Interviewer: The target is a MafI family immunity protein from Flavobacteriaceae.

Target sequence: MSTHFKKHIDKELIFKELCQLLKPKLTSVENTMEYVNIGECGLALEFISDWCTDEEPPITLTTHEVLKIKEVSQLVNKNDLWIELLPILDDSEFTVFPKEQLKNVHSYLKRELINNPTRKEWISKTHMTIEEINSIE

Starting nanobody: EVQLQASGGGLVQPGGSLRLSCAASGITISDYFMSWYRQAPGKQREVVATISRSGSIAYQDSVEGRFTISRDMAKNTVYLQMNSLKPEDTAVYFCNAFRASDSLLNYWGQGTQVTVSS

Backbone model:
Amino acid sequence: MSTHFKKHIDKELIFKELCQLLKPKLTSVENTMEYVNIGECGLALEFISDWCTDEEPPITLTTHEVLKIKEVSQLVNKNDLWIELLPILDDSEFTVFPKEQLKNVHSYLKRELINNPTRKEWISKTHMTIEEINSIE
Amino acid sequence: EVQLQASGGGLVQPGGSLRLSCAASGITISDYFMSWYRQAPGKQREVVATISRSGSIAYQDSVEGRFTISRDMAKNTVYLQMNSLKPEDTAVYFCNAFRASDSLLNYWGQGTQVTVSS
């Protein structure tokens, strides 16, 4: 087996685990496996991310769920995508969220505020204040 | 009512080009994953190209470098520019709009026939 082939199989397994974790909240989340099966794991994760933020009624994510999404995001080269989900991690979960996992979040949010000023309201929901983000050097 | 009107198919010689269009009404295409699928006789429908809500693009390996998916937001239209066409590209091409917010928002256009033949 080539290393490339084993790496693809590992992505399928990790995505299946993510789908199983999220299924209580996103009942048809396994449909994203269509993208995984054609090797488009980055699009699959974008789909899950959009689903989490657009669901009606609104969902919240636990710390465990966000960290699993972070793990997958790094595997599929969507490293910052998990940050888009911080608004749906409720305050009690964020209070106990491992601070070492937030290392580059302020830098990401500052770039988003500069590049997409219309996202200011969304940014304010990330548990971080606009003042904090602007004060970071 | 949501409608996806696909057009631009036809008969073309190998090496030729076609541009497919998918005009959407009843939805705003930037809220959806927009895809082109194709189905050849006797085969399962397969995804050819996808553009995500954020603009990320993916292609099936067999068309990468030859096909280009794009969007025109002002016209609410998705395109598939198909260059260097081969006989194996012969299929009915379908436009698809998919949004995950309730997992049931999956709209299909009527297909447009593409035939690549001498």
């Amino acid at each position: 087996m080539s290393t490339h082939f084993k790496k693809h199989i590992d992505k399928e397994l990790i995505f299946k685990e993510l789908c199983q974790l999220l299924k209580p909240k996103l009942t048809s989340v396994e449909n994203t496996m269509e993208y995984v099966n054609i090797g488009e794991c980055g699009l699959a994760l974008e789909f899950i991310s959009d689903w989490c933020t657009d669901e009606e009624p609104p969902i919240t994510l636990t710390t465990h769920e966000v960290l699993k999404i972070k793990e997958v995001s790094q595997l599929v080269n969507k490293n910052d995508l998990w940050i888009e989900l911080l608004p749906i991690l409720d305050d009690s979960e964020f209070t106990v969220f491992p601070k070492e996992q937030l290392k580059n979040v302020h830098s990401y949010l500052k770039r988003e505020l500069i590049n997409n000023p219309t996202r200011k309201e969304w940014i304010s929901k990330t548990h971080m204040t606009i003042e904090e983000i602007n004060s970071i050097e | 009512e949501v409608q996806l009107q696909a057009s631009g198919g036809g008969l073309v010689q190998p090496g030729g080009s076609l541009r497919l269009s998918c005009a959407a009404s009843g939805i705003t295409i930037s809220d959806y994953f927009m895809s082109w699928y194709r189905q050849a006789p006797g085969k399962q429908r397969e995804v050819v190209a996808t553009i995500s809500r954020s603009g990320s693009i993916a292609y099936q390996d067999s068309v990468e470098g030859r096909f280009t998916i794009s969007r025109d937001m002002a016209k609410n239209t998705v395109y598939l520019q198909m260059n260097s066409l081969k006989p194996e590209d012969t299929a009915v091409y379908f436009c698809n709009a998919f949004r995950a917010s309730d997992s049931l928002l999956n709209y299909w256009g009527q297909g447009t026939q593409v035939t690549v033949s001498s």

Designer: All structures and binding outcomes here are computed, not measured.

Interviewer: Numbering sequentially along each chain, the binder's Phe33 in CDR1 packs against the target's Leu43, Glu46 and Phe47. Does F33S favour binding or disfavour it?

Designer: The prediction disfavours it, and no reliable pose emerges. Serine is probably too small to cover that helical patch.

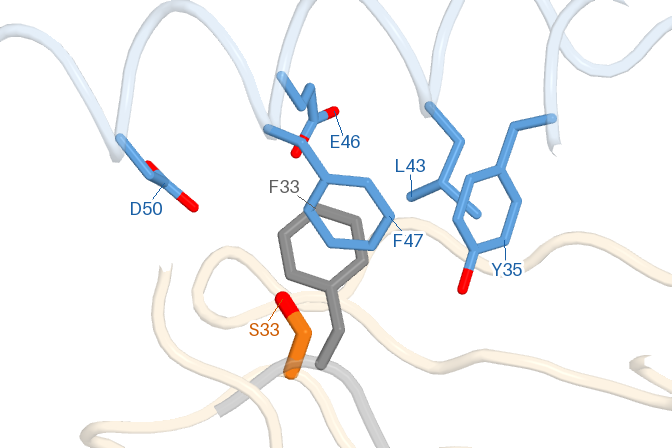
F33S near the target's Leu43, Glu46 and Phe47, with the old side chain gray, the new one orange and target residues blue. Each close-up shows one of several predicted models, with close polar atoms joined by dashes; the text goes by what most predictions agree on, which may be fewer bonds.

Interviewer: In CDR2, Ser52 hydrogen-bonds to the target's Glu46, while Ser103 in CDR3 has no steady contact. Would S52Y with S103L bind any differently?

Designer: Yes, much more weakly in the model, with no settled pose. Tyrosine may be too bulky beside Glu46, though either substitution could contribute.

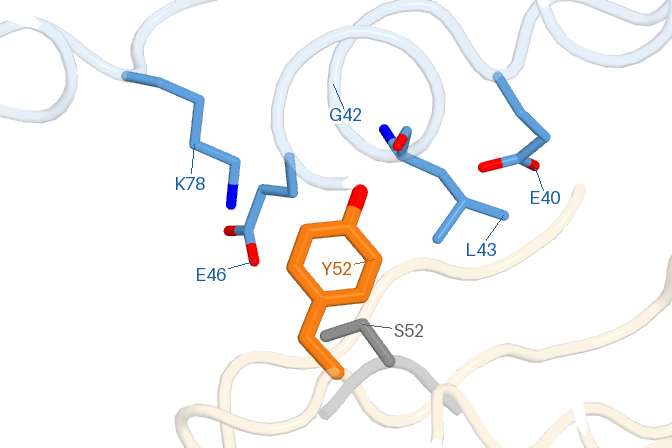
S52Y with the target's Leu43, Glu46 and Lys78.

Interviewer: The binder's Ser56 also hydrogen-bonds to Glu46. Does S52D with S56T bring about stronger binding?

Designer: No, predicted binding weakens sharply and the placement is uncertain. Aspartate would put a negative charge beside the target's glutamate, a plausible cause, although threonine's effect isn't separated.

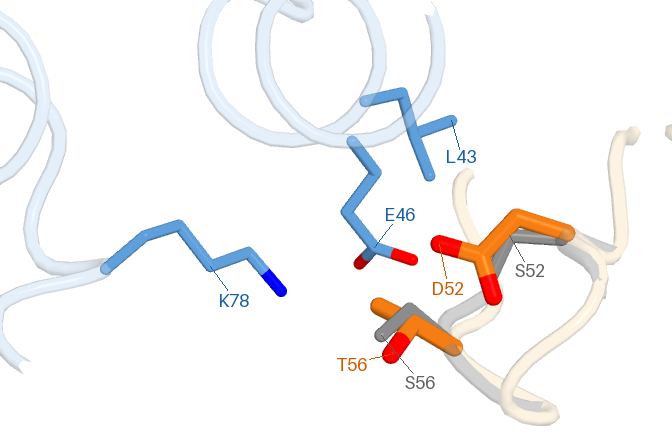
S52D and S56T, laid onto the earlier pose, with the target's Leu43, Glu46 and Lys78.

Interviewer: Arg53 in CDR2 forms salt bridges with the target's Asp50 and Asp54. Does R53Y weaken the interaction?

Designer: Yes, severely, according to the prediction, which finds no dependable pose. Neutral tyrosine cannot pair with those acids as arginine does, so the charge probably matters.

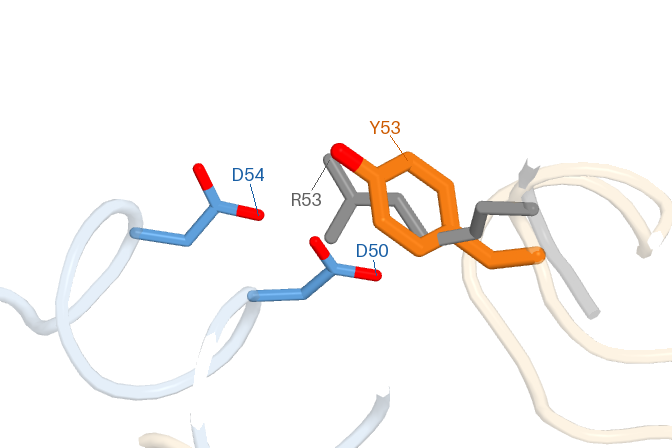
R53Y with the target's Asp50 and Asp54.

Interviewer: Back to the binder's Phe33, against Leu43, Glu46 and Phe47. What happens with F33M?

Designer: Predicted binding decreases, and the pose is unresolved. Methionine is hydrophobic too, so this patch seems to prefer a broad, rigid ring.

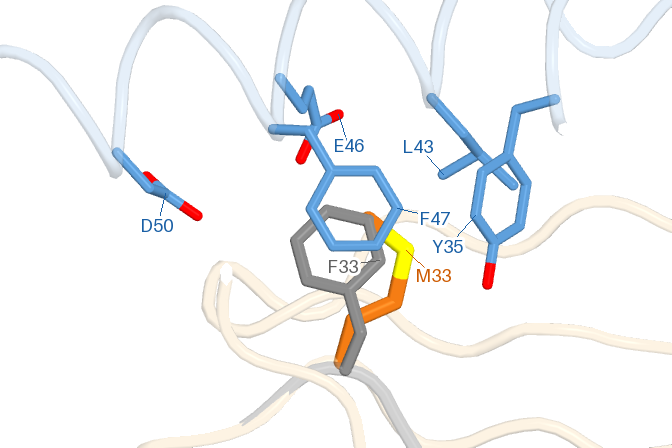
F33M with the target's Leu43, Glu46 and Phe47.

Interviewer: Asp31 in CDR1 has no stable contact, and Ser101 in CDR3 grazes the target's Trp51 and Glu55. Does D31S with S101G help or hurt?

Designer: Neither, the model suggests, so we keep the starting design. Ser31 still has no lasting contact and Gly101 brushes the same residues, so both sites look peripheral here.

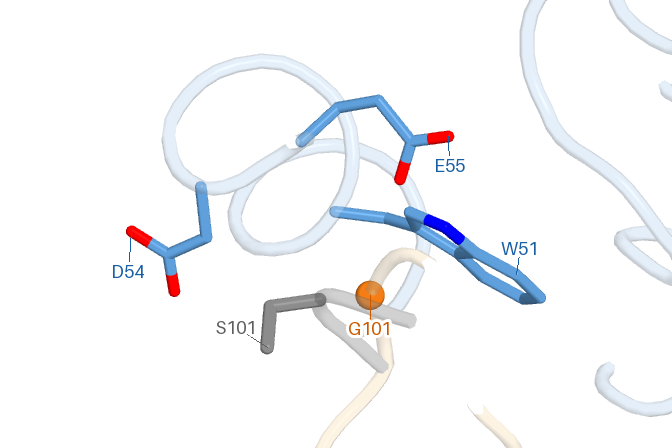
S101G with the target's Trp51, Asp54 and Glu55.

Interviewer: In CDR3, Arg99 forms a salt bridge with the target's Asp54, and Asp102 just reaches Glu55. Would R99I with D102E change binding?

Designer: Yes, it is predicted to be weaker, without a clear pose. Losing a positive charge beside these acids is a likely reason, though the longer glutamate could also contribute.

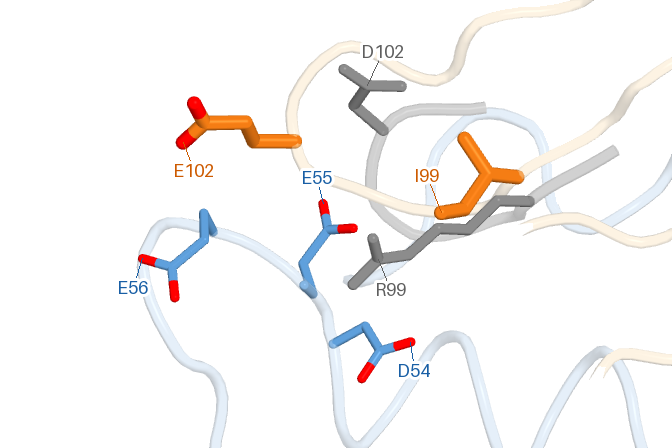
R99I and D102E with the target's Asp54, Glu55 and Glu56.

Interviewer: The binder's Ala100 packs against the target's Phe47 and Trp51, with a backbone hydrogen bond to Trp51, and Ser56 bonds to Glu46. Does S56G with A100V strengthen binding?

Designer: No, computed binding weakens greatly, and no trustworthy pose remains. Glycine removes a hydroxyl and branched valine may crowd the aromatics, but I can't divide the blame.

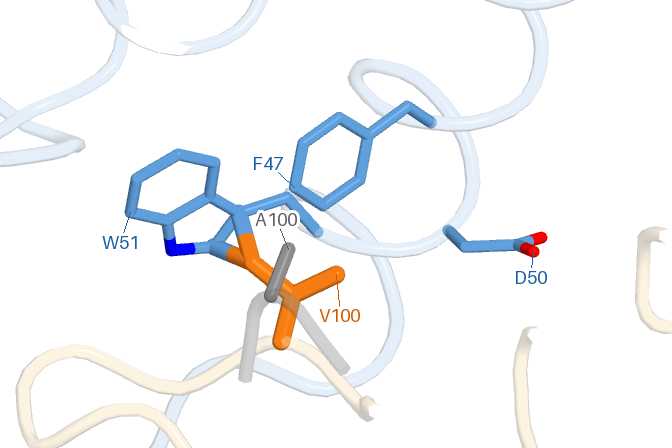
A100V with the target's Phe47, Asp50 and Trp51.

Interviewer: Does A100F alone, replacing that alanine against Phe47 and Trp51, weaken the interaction?

Designer: Yes, the model gives weaker binding and an uncertain pose. Despite its aromatic neighbours, the site may lack room for a phenyl ring.

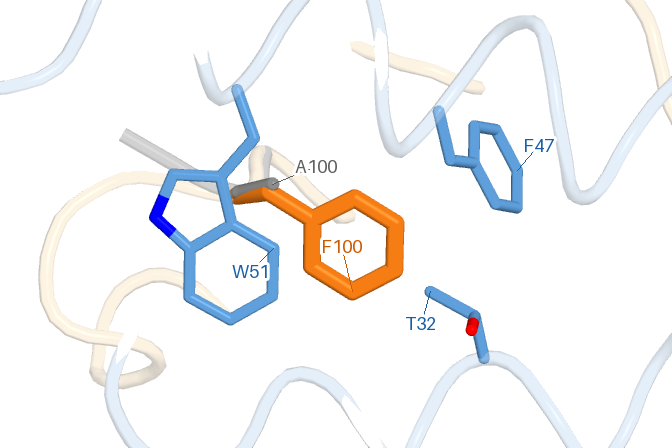
A100F with the target's Thr32, Phe47 and Trp51.

Interviewer: Thr50 in CDR2 rests on the target's Tyr35 and Leu43, Arg99 pairs with Asp54, and Ser103 has no regular partner. Suppose we introduce T50V, R99T and S103R?

Designer: Expected binding drops, with no convincing pose. Arginine at 103 may not compensate for its removal at 99, though valine's loss of the threonine hydroxyl could matter too.

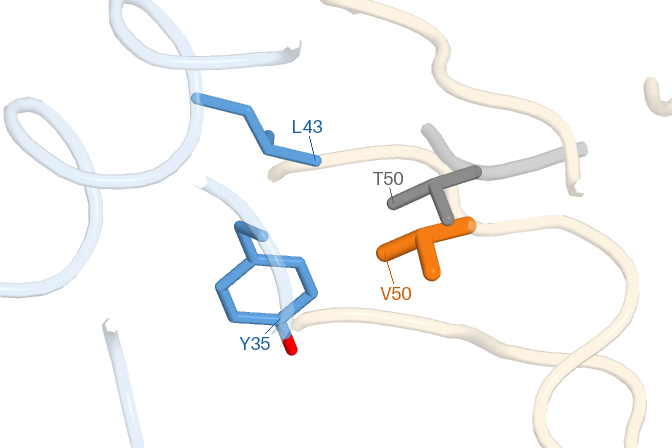
T50V with the target's Tyr35 and Leu43.

Interviewer: Tyr59 in CDR2 skims the target's Glu40. Does Y59V, with S103H at that unengaged CDR3 site, favour binding or disfavour it?

Designer: Neither, by the prediction. Val59 lightly brushes the target's Ile38 and Glu40, and His103 finds no steady partner, so these side chains probably contribute little. The starting design remains the best design so far.

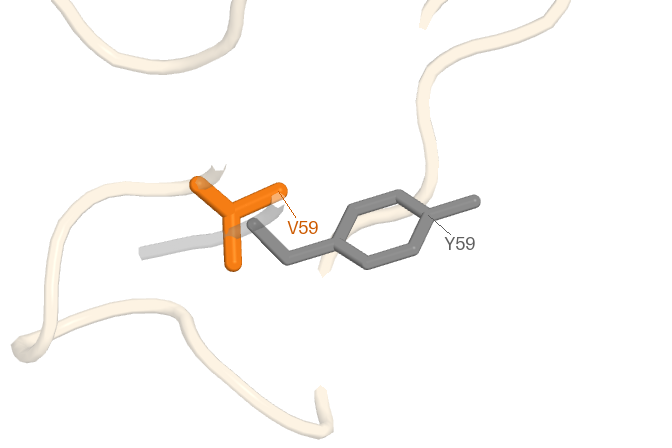
Y59V, with no target residue close enough to be drawn.

Interviewer: Ala100 again, with its packing on Phe47 and Trp51 and its backbone hydrogen bond. Would A100P bind any differently?

Designer: Yes, more strongly in the model, making this the best design so far. Proline keeps the packing, although the hydrogen bond disappears, as does the Arg99 salt bridge to the target's Asp54. Its compact ring may stiffen CDR3 in a shape that fits, outweighing those losses.

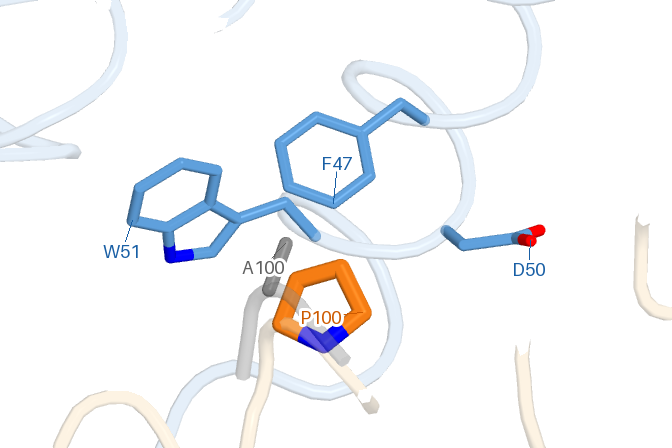
A100P with the target's Phe47, Asp50 and Trp51.

Interviewer: In that design, Phe33 touches the target's Leu43, Glu46, Phe47 and Asp50, Phe98 in CDR3 touches Phe47, and Ser101 touches Asp54. Do F33W, F98Y and S101T together strengthen binding?

Designer: Yes, stronger binding is predicted, and all three carry forward. Trp33 adds packing on the target's Tyr35 and a hydrogen bond to Asp50. Tyr98 keeps Phe47 and hydrogen-bonds to Tyr35, Thr101 stays against Asp54, and Arg99 regains its salt bridge. Rings that both pack and hydrogen-bond plausibly suit this mixed surface, but no substitution earns the credit alone.

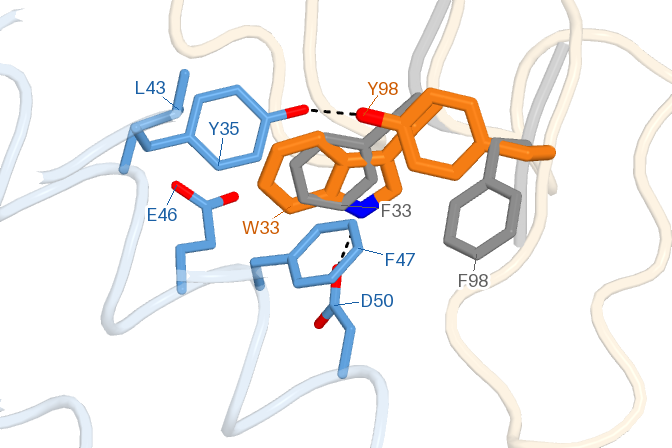
F33W and F98Y with the target's Tyr35, Phe47 and Asp50.

Interviewer: Ala58 in CDR2 lies against the target's Glu40, and Tyr98 has those contacts with Tyr35 and Phe47. Does A58G with Y98K weaken the interaction?

Designer: No, the modelled interaction tightens greatly, giving a new best design so far. Gly58 only grazes the target's Glu40 and Leu43, while Lys98 keeps Phe47 but loses the Tyr35 bond. The framework gains contact: Tyr37 packs against and hydrogen-bonds to the target's Glu34, and Val47 touches it too. Trimming bulk may let the binder settle closer, and lysine may suit the acidic surroundings, though their effects aren't separated.

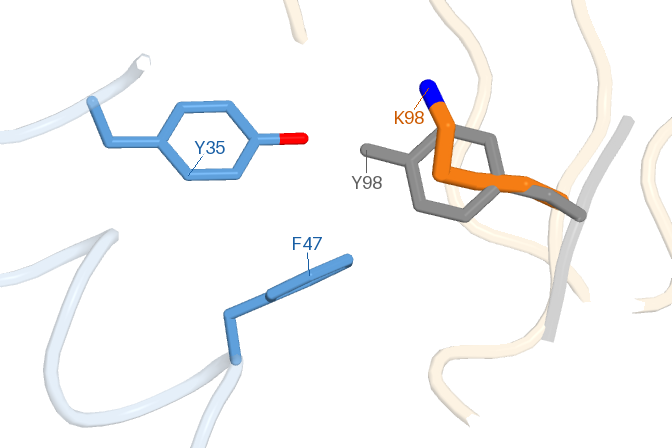
Y98K with the target's Tyr35 and Phe47.

Interviewer: Ser54 in CDR2 hydrogen-bonds to the target's Glu46, and Pro100 now sits against Phe47, Asp50 and Trp51. What happens with S54Y and P100I?

Designer: Predicted binding falls steeply. Tyr54 packs on Glu46 and Asp50 but bonds to Asp50 instead, and Ile100 keeps proline's partners. The binder's Lys98 gains a salt bridge to Glu34, yet Trp33, Thr101 and Asp102 lose packing on the target's Asp50, Asp54 and Leu26, respectively. Extra bulk or a looser CDR3 may disturb the fit.

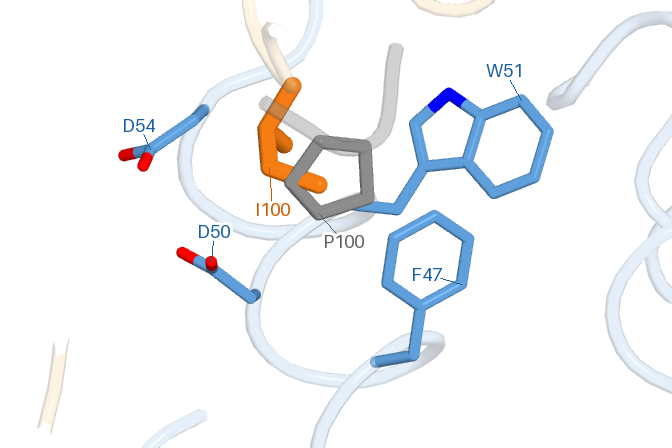
P100I with the target's Phe47, Asp50 and Trp51.

Interviewer: Trp33 spans the patch from Tyr35 to Asp50, and Thr101 touches Asp54. The binder's Asp102 now packs on the target's Leu26, Thr27 and Glu55, hydrogen-bonding to Thr27, Ser28 and Glu55 despite the last one's like charge. Are W33F, T101G and D102P together favourable?

Designer: The prediction disfavours them. Phe33 holds only the target's Glu46 and Phe47, Pro102 touches only Glu56, and Arg99 loses its salt bridge. There are gains: Gly101 makes a backbone hydrogen bond to Trp51, Lys98 pairs with Glu34, and Leu104 meets Phe47. These apparently cannot replace the lost packing and hydrogen bonds.

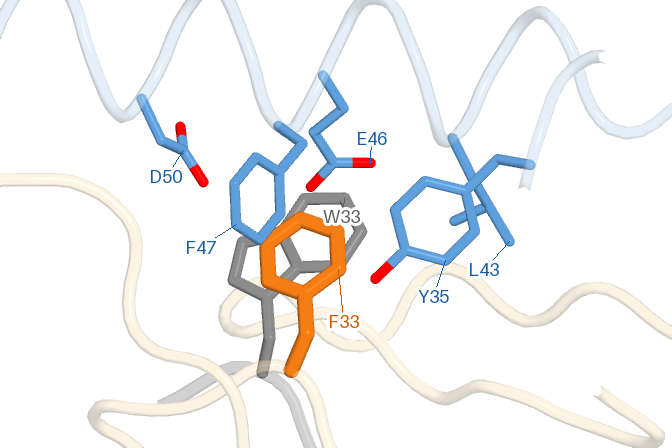
W33F with the target's Tyr35, Glu46, Phe47 and Asp50.

Interviewer: Would T101Y alone, replacing the threonine against Asp54, bind differently from the best design so far?

Designer: No, essentially no differently in the model, so threonine stays. Tyr101 touches the target's Asp54 and Glu55, but the binder's Asp102 loses its Leu26 packing and Thr27 hydrogen bonds. Gain and loss may cancel.

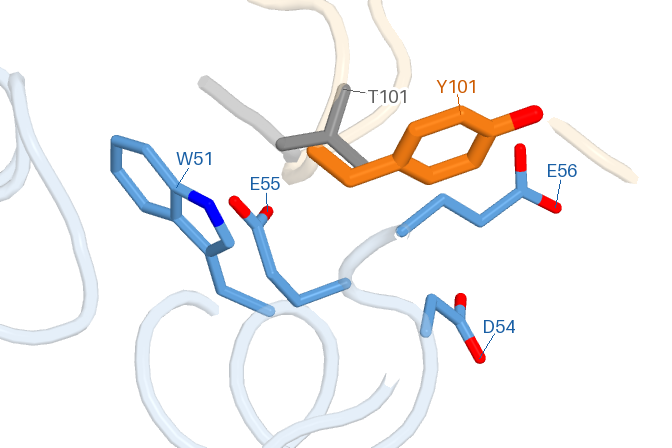
T101Y with the target's Trp51, Asp54 and Glu55.

Interviewer: The binder's Gly58 just brushes Glu40 and Leu43, and Arg99 pairs with Asp54. Does G58R with R99G bring about stronger binding?

Designer: No, computed binding weakens drastically, and no pose is reliable. Arginine may not fit at 58, while glycine at 99 gives up a salt bridge and may loosen the loop. Either could be responsible.

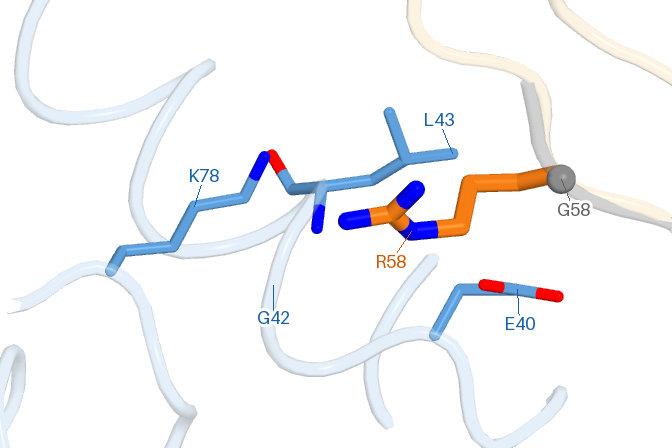
G58R, laid onto the earlier pose, with the target's Glu40, Leu43 and Lys78.

Interviewer: Which design comes out best overall?

Designer: The one carrying F33W, A58G, F98K, A100P and S101T. It is predicted to bind far better than the start, with a confidently modelled interface.

Final sequence: EVQLQASGGGLVQPGGSLRLSCAASGITISDYWMSWYRQAPGKQREVVATISRSGSIGYQDSVEGRFTISRDMAKNTVYLQMNSLKPEDTAVYFCNAKRPTDSLLNYWGQGTQVTVSS

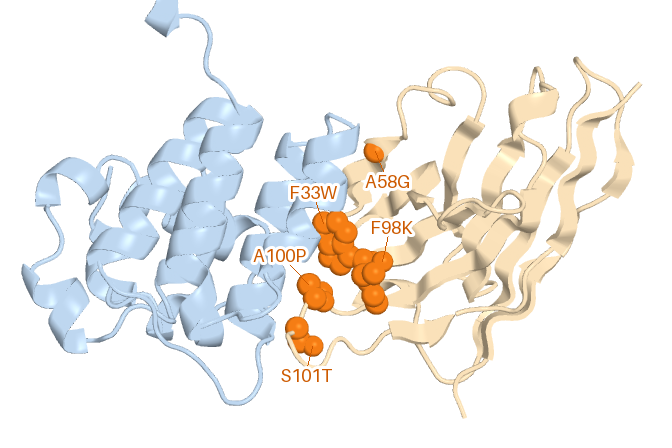
The final complex, with the target pale blue, the binder pale orange and side chains that differ from the start as orange spheres.

Interviewer: What does this target want from a binder?

Designer: The predictions favour close packing around its Phe47, with hydrogen-bond donors and positive charges facing the surrounding acids. On the binder, that means a broad aromatic at 33, tryptophan in the best design, and a compact proline at 100. Serines at 52, 54 and 56 serve the target's Glu46, Arg53 pairs with its Asp50 and Asp54, and Arg99 also pairs with Asp54. Gly58 and Lys98 are favoured together, with framework Tyr37 against the target's Glu34, while Asp102 engages its loop around Thr27.

The predictions argue against a non-aromatic residue at 33, a bulky one at 100, or losing Arg53. Less certainly, since these changes come in combinations, avoid bulk or negative charge among the serines, a large residue at 58, and removing Arg99.